Client: Which surface does this minibinder cover? The target is a nuclear transport factor 2 family protein from Pseudomonadota.

Target: MILEEERNLTVSRLYEELYNSDIERFVAECYTTGCVVNGGFIRGHEQFIQVERDVLAAAPKRKMRVDRRHVTGKVVVVEAVLLDPEQGDDWNLPFCAVLTCRDGKIAADWTYADFSKWPGLTGL

Starting binder: EVSKTALIFLILIYFNDPDMFDFVAAKYGEDEALKELLKLVDELNLEGLKSILEKYKKEYEEYKKENQ

Co-folded model of the target and the binder:
């Protein structure tokens, strides 16, 4: 495994840890300042932190569990589940995130999930 | 009341099919479609956003039907 891939695996572990503990650090430490999420519908730290605050407000006990990581060069594919105990101990929402890294941080994130079930749909 | 975050998720629900995203980007221009959708989010315009997303979906479904 090359040093670039080790850095990218390291940030993908921090991604899980910080998503579960501190969403401001999750964005600031894992993502580049110009990060693009899902084609740019979420762009940059300020907007991304606000989105994650709103999700956490809707589901304050939600957590991510990463089950598998696949690294090739600058890309890490994360296979994971979103967990929310308030929806039940057996509730989970599978997702797959394709993380394109630059200089040990995530520059682009395309997450595939059933977003109709993701917390944060307040008012729809 | 609806939030900007909820409107972003509504967009993501429609574009959960990456072929639909590619279709809209090819027809209208990626940057142009992004700007229009995000303007409606910034304006908190739920009805406008639903209307354009439903239009895109209908056009995409018709495209798929014609190409099967």
């Amino acid at each position: 495994m090359i040093l670039e891939e080790e850095r990218n695996l390291t940030v993908s572990r921090l991604y899980e840890e910080l998503y579960n503990s501190d969403i401001e650090r999750f964005v600031a430490e894992c993502y580049t300042t110009g990060c693009v999420v899902n084609g740019g519908f979420i762009r940059g730290h300020e907007q991304f932190i606000q989105v994650e605050r709103d999700v956490l407000a809707a589901a304050p006990k939600r957590k991510m569990r990463v089950d598998r990581r696949h690294v090739t060069g600058k890309v890490v594919v994360v296979e994971a589940v979103l967990l929310d105990p308030e929806q039940g101990d057996d509730w989970n929402l599978p997702f797959c995130a394709v993380l394109t890294c630059r200089d040990g941080k995530i520059a682009a994130d395309w997450t595939y999930a059933d977003f109709s079930k993701w917390p944060g749909l307040t008012g729809l | 009341e609806v939030s900007k975050t909820a409107l972003i998720f509504l967009i993501l629900i429609y574009f959960n099919d990456p072929d639909m995203f590619d279709f809209v980007a090819a027809k209208y221009g990626e940057d142009e479609a992004l700007k229009e959708l995000l303007k409606l989010v910034d304006e908190l315009n739920l009805e406008g956003l639903k209307s354009i997303l439903e239009k895109y979906k209908k056009e995409y479904e018709e495209y798929k039907k014609e190409n099967q």

Consultant: It covers a largely hydrophobic patch around target Phe41 and Phe115. The binder's first helix supplies most contacts, while its second and third help surround target Phe41. Every structure and every effect on binding discussed here is computed, not measured.

Client: What do the binder mutations p.Thr5Met and p.Phe21Arg do in the first round?

Consultant: The design ranks far worse, with no reliable binding pose. Methionine cannot reproduce binder Thr5's hydrogen bond to target Asp54, and arginine puts charge where binder Phe21 lies against target Phe41 and Trp110. Either could be responsible.

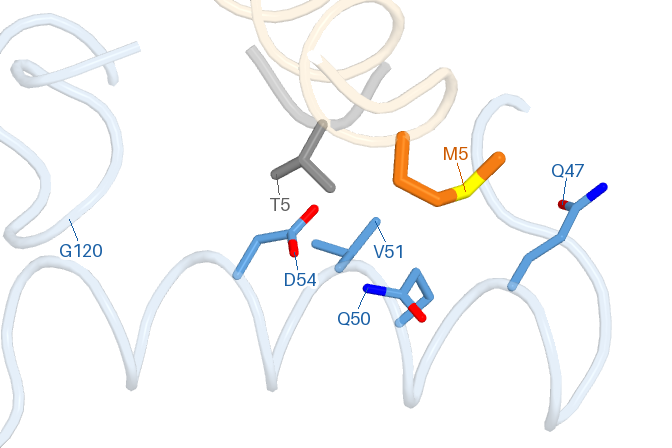
Binder p.Thr5Met is shown near target Val51 and Asp54, with the old side chain gray, the new orange and target residues blue. These views use one predicted model apiece and draw its polar contacts as dashes; some don't hold up in repeat predictions, and the text doesn't count them.

Client: What about p.Ile11Leu, p.Leu12Val and p.Ile13Val?

Consultant: Predicted affinity falls sharply, and the binder's placement becomes uncertain. These first-helix residues together span target Phe41 and Phe115. All stay hydrophobic, so shape or reach may matter, as may valine's weaker preference for helices.

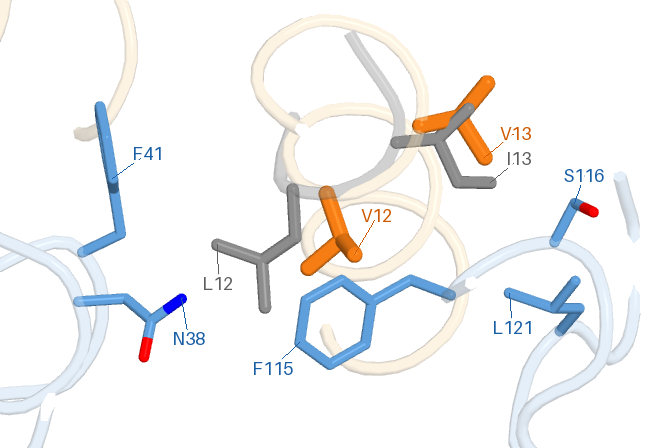
Binder p.Leu12Val and p.Ile13Val appear with target Phe41 and Phe115.

Client: And p.Val2Ser with p.Glu30Gln?

Consultant: The pair is computed to be highly unfavorable, leaving no dependable pose. Binder Val2 originally has no steady target contact and binder Glu30 only grazes target Gly39, so the contacts do not explain this.

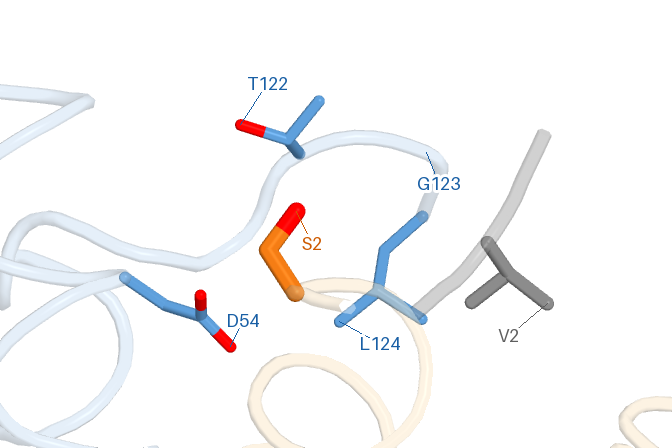
Binder p.Val2Ser appears with target Gly123 and Leu124.

Client: How do p.Ala6Gly and p.Leu12Tyr fare?

Consultant: They rank much worse, with the complex unresolved. Glycine removes the methyl group resting on target Leu124 and may loosen the first helix. Tyrosine may fit poorly in leucine's place among target Asn38, Phe41 and Phe115.

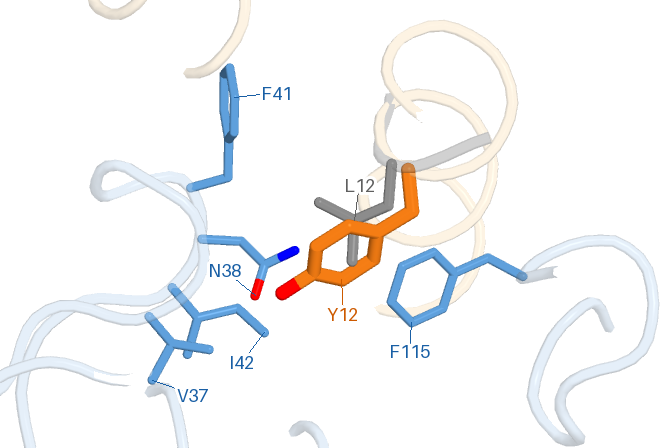
Binder p.Leu12Tyr is drawn with target Asn38, Phe41 and Phe115.

Client: What follows from p.Ile11Thr, p.Asn16Asp and p.Leu37Tyr?

Consultant: They are expected to reduce affinity greatly. Binder Ile11 and Leu37 originally give target Phe41 nonpolar cover, while binder Asn16 hydrogen-bonds to the backbone of target Ala113. The new contacts are uncertain, but added polarity and bulk could disturb that cover, and aspartate lacks asparagine's hydrogen-bond donor.

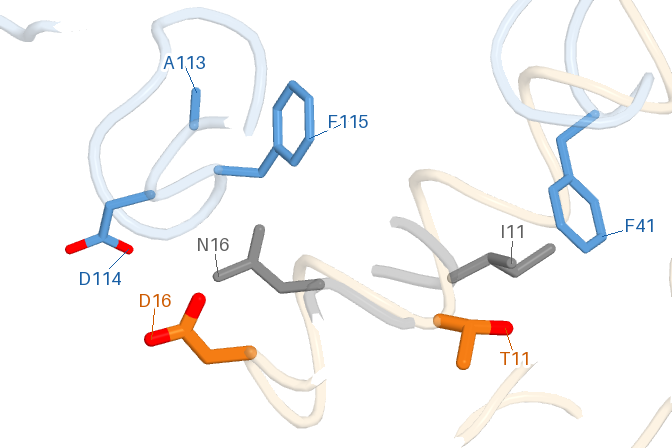
Binder p.Asn16Asp and p.Ile11Thr appear with target Phe41 and Ala113.

Client: And p.Ser3Tyr, p.Ile13Ala and p.Leu37Met?

Consultant: Predicted affinity falls steeply, and no convincing pose emerges. Alanine probably cannot reach target Phe115 and Ser116 as isoleucine does. However, methionine also changes a neighbor of target Phe41, and replacing binder Ser3 could matter despite its lack of steady contacts.

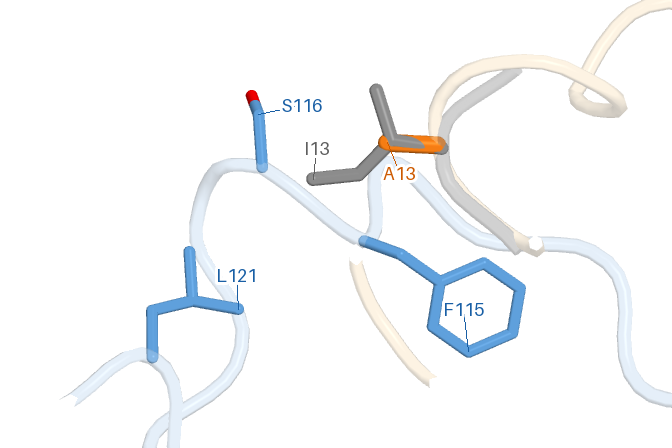
Binder p.Ile13Ala is shown with target Phe115 and Ser116.

Client: What about p.Phe15Leu, p.Leu38Val and p.Leu46Asn?

Consultant: This variant ranks far worse and cannot be placed reliably. Binder Phe15 and Leu38 both meet target Phe41, so shrinking them may leave gaps. Binder Leu46 has no steady target contact, though asparagine there might unsettle the fourth helix.

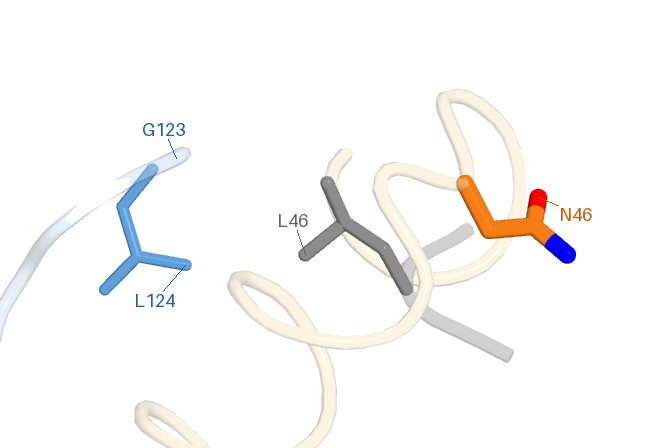
Binder p.Leu46Asn appears with target Gly123 and Leu124.

Client: What happens with p.Val2Ala, p.Phe9Gly and p.Leu34Ala?

Consultant: The combination is computed to be very unfavorable, with no clear pose. Glycine deletes a ring nestled among target Val51, Val55, Phe115, Trp118 and Leu121, while binder Leu34 loses the bulk it sets against target Gly40 and Phe41. Both sides of the patch probably lose cover.

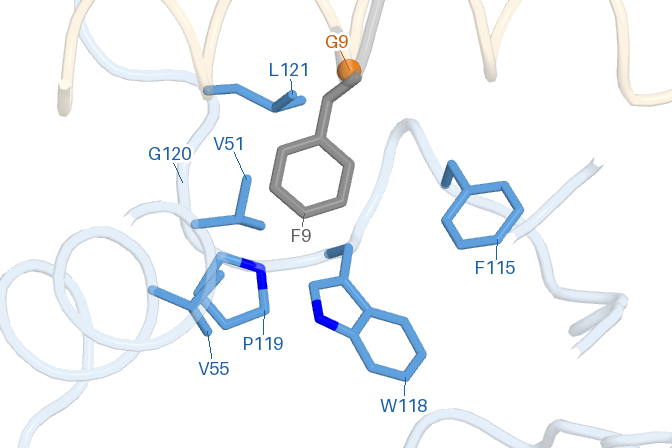
Binder p.Phe9Gly is drawn with target Val55, Phe115 and Trp118.

Client: And p.Glu1Asp with p.Leu12Asn?

Consultant: Predicted affinity falls a long way, and the docking is uncertain. Binder Glu1 has no steady contact and aspartate keeps its charge. The likelier cause is asparagine, a polar group costly to bury between target Phe41 and Phe115.

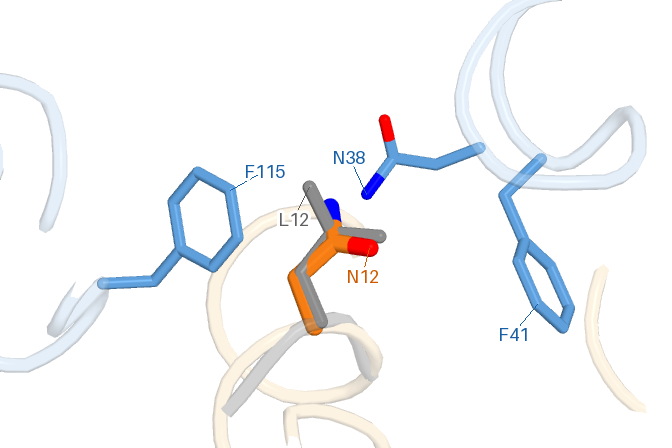
Binder p.Leu12Asn appears with target Asn38, Phe41 and Phe115.

Client: How does the round with p.Leu7Met, p.Phe9Tyr and p.Phe21Ile go?

Consultant: It ranks much worse, without a trustworthy pose. Tyrosine adds a hydroxyl to the ring facing target Val55 and Trp118, and isoleucine removes the aromatic partner of target Phe41 and Trp110. Both seem likelier causes than replacing binder Leu7, which lacks steady target contact.

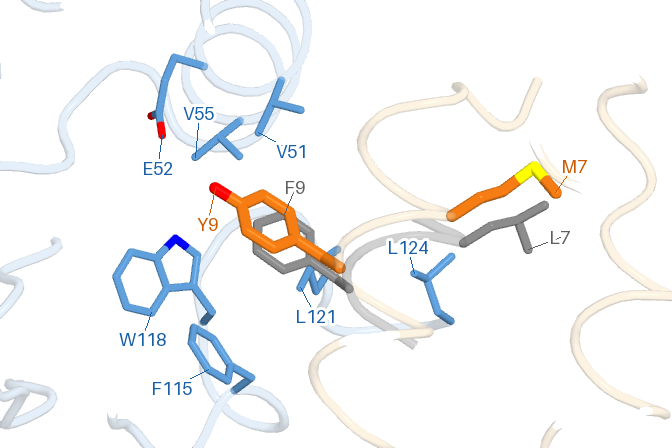
Binder p.Phe9Tyr and p.Leu7Met appear with target Val55, Trp118 and Leu124.

Client: What about p.Phe21Asn and p.Leu38Gln?

Consultant: They are expected to reduce affinity severely, and the interface is left undefined. Two nonpolar neighbors of target Phe41 become amides, which probably suit water better than that ring.

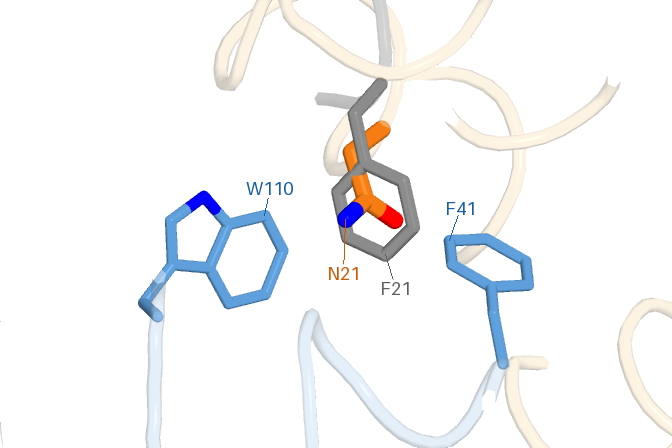
Binder p.Phe21Asn is shown with target Phe41 and Trp110.

Client: And p.Ile8Ala, p.Leu12Tyr and p.Pro18Tyr?

Consultant: That design ranks far worse, with no settled placement. Alanine shortens the side chain meeting target Ile42, while bulky tyrosines replace the leucine beside target Phe115 and the proline against target Tyr112. Lost packing and crowding are both plausible.

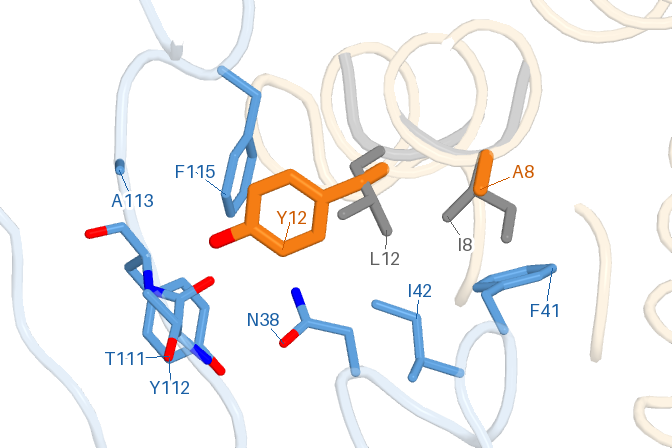
Binder p.Leu12Tyr and p.Ile8Ala appear with target Phe41, Ile42 and Phe115.

Client: What do p.Ala6Ile and p.Phe9Ile do?

Consultant: Predicted affinity falls heavily, and the pose is doubtful. Binder Ile6 may crowd target Leu124, while binder Ile9 may fail to fill the ring's space beside target Phe115 and Trp118. Hydrophobicity alone appears insufficient.

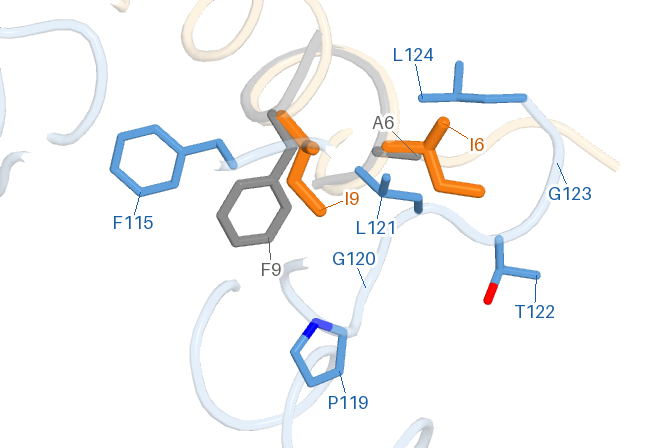
Binder p.Phe9Ile and p.Ala6Ile appear with target Phe115, Leu121 and Leu124.

Client: And p.Val2Pro with p.Pro18Arg?

Consultant: This ranks far better and becomes the best design so far, so both mutations carry forward. Binder Pro2 rests on target Gly123, where valine had no steady partner, and binder Leu46 gains contact with target Leu124. In the second helix, binder Arg18 lies against target Trp110, whereas proline met target Tyr112. Proline may steady the binder's opening loop, and arginine may offer a cation–π interaction, but their contributions cannot be separated.

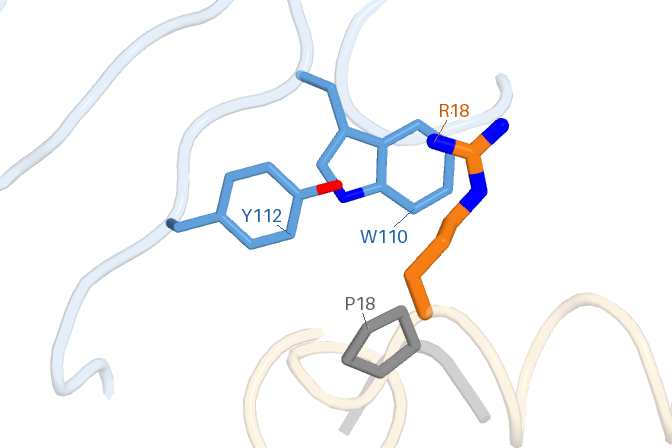
Binder p.Pro18Arg is drawn with target Trp110 and Tyr112.

Client: On that background, what about p.Phe9Met, p.Phe15Tyr and p.Phe21Tyr?

Consultant: They are computed to be strongly unfavorable, yielding no credible pose. A flexible chain replaces the ring beside target Trp118, and two rings touching target Phe41 gain hydroxyls that may be hard to accommodate.

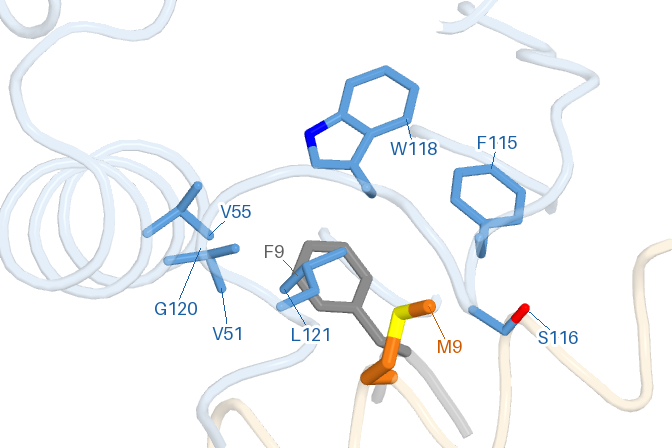
Binder p.Phe9Met appears with target Val55, Phe115 and Trp118.

Client: How about p.Thr5Glu and p.Asn16Glu?

Consultant: Predicted affinity falls sharply, with the binder's position unclear. The original residues hydrogen-bond to target Asp54 and the backbone of target Ala113. Glutamate's charged side chain cannot donate a hydrogen bond, and at binder position 5 it may repel the aspartate.

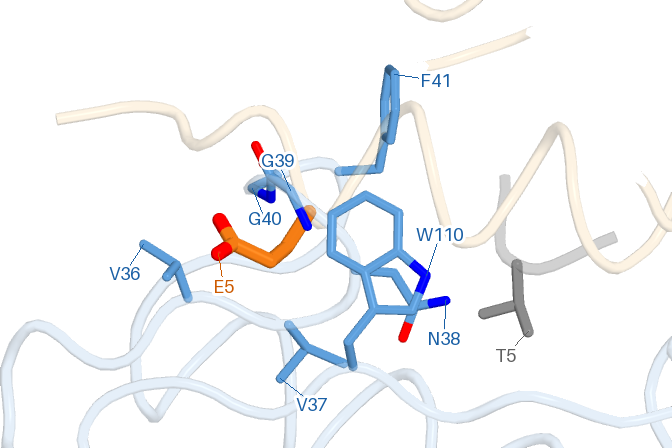
Binder p.Thr5Glu is shown with target Asn38, Phe41 and Trp110.

Client: And p.Glu1Ser, p.Glu30Gln and p.Ala33Met?

Consultant: They are expected to enhance affinity, and all three join the best design so far. Binder Gln30 hydrogen-bonds to the backbone of target Gly39, which glutamate only grazed, plausibly because the amide supplies a donor. Binder Met33 newly brushes target Phe41, while binder Ser1 skims target Gly123 as glutamate did. Elsewhere, binder Pro2 gains target Leu124 and binder Phe21 gains target Gly39. Since p.Glu30Gln ranks far worse alongside p.Val2Ser in the starting design, glutamine alone guarantees nothing.

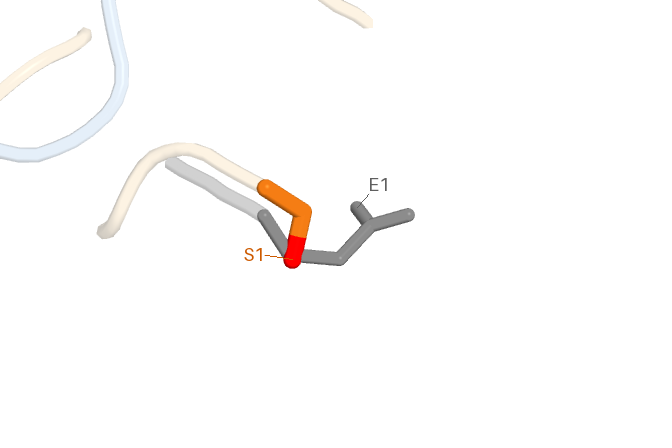
Binder p.Glu1Ser is shown with no target residue near enough to draw.

Client: What comes of p.Leu12Met and p.Gln30Glu?

Consultant: Predicted affinity is about unchanged, and neither mutation is kept. Methionine retains leucine's contacts with target Asn38 and Phe115 but loses target Phe41. Glutamate gives up the hydrogen bond to target Gly39, and binder Ile13 loses target Leu121. That bond therefore seems dispensable, unless methionine compensates.

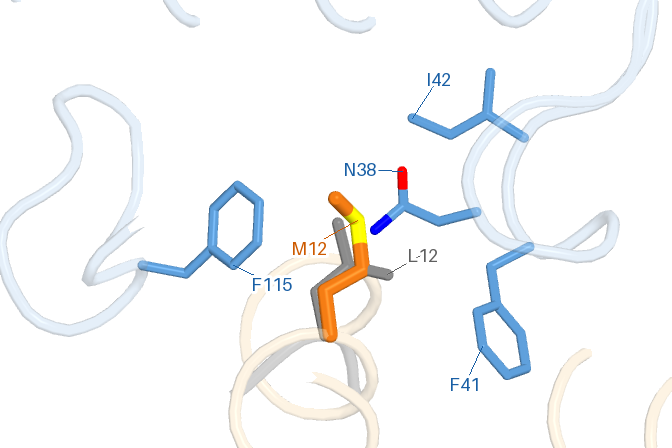
Binder p.Leu12Met appears with target Asn38, Phe41 and Phe115.

Client: And p.Ile11Arg, p.Phe15Ile and p.Phe21Glu?

Consultant: The result ranks far worse and has no reliable pose. All three original residues touch target Phe41, so introducing two charges and removing two rings probably dismantles its hydrophobic surroundings.

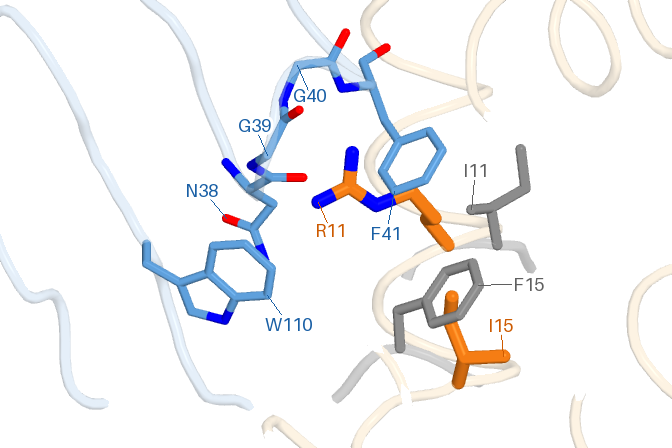
Binder p.Ile11Arg and p.Phe15Ile appear with target Phe41 and Trp110.

Client: Which design is best overall?

Consultant: The one carrying p.Glu1Ser, p.Val2Pro, p.Pro18Arg, p.Glu30Gln and p.Ala33Met. It ranks far better than the start, with a confidently predicted interface.

Final binder: SPSKTALIFLILIYFNDRDMFDFVAAKYGQDEMLKELLKLVDELNLEGLKSILEKYKKEYEEYKKENQ

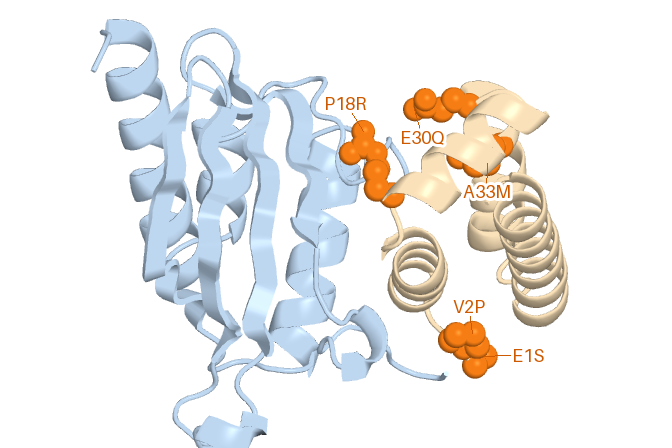
The final complex shows the target in pale blue and the binder in pale orange, with side chains that differ from the start as orange spheres.

Client: What does this target want from a binder?

Consultant: The predictions favor keeping a closely fitted hydrophobic center: binder Phe9 against target Phe115 and Trp118, isoleucines at binder positions 8 and 13, and leucine or possibly methionine at 12. Around target Phe41, they favor nonpolar binder Ile11, Phe15, Phe21, Leu34, Leu37 and Leu38. Neutral hydrogen-bonding side chains, binder Thr5 and Asn16, suit target Asp54 and the backbone of target Ala113.

The predicted gains come at the rim, in combinations placing binder Pro2 by target Gly123, binder Arg18 on target Trp110 and binder Gln30 by target Gly39. Every round combines mutations, so these individual preferences are inferences. Overall, the predictions argue against shrinking the central side chains, replacing them with tyrosine, or putting polar or charged groups against target Phe41 and Phe115.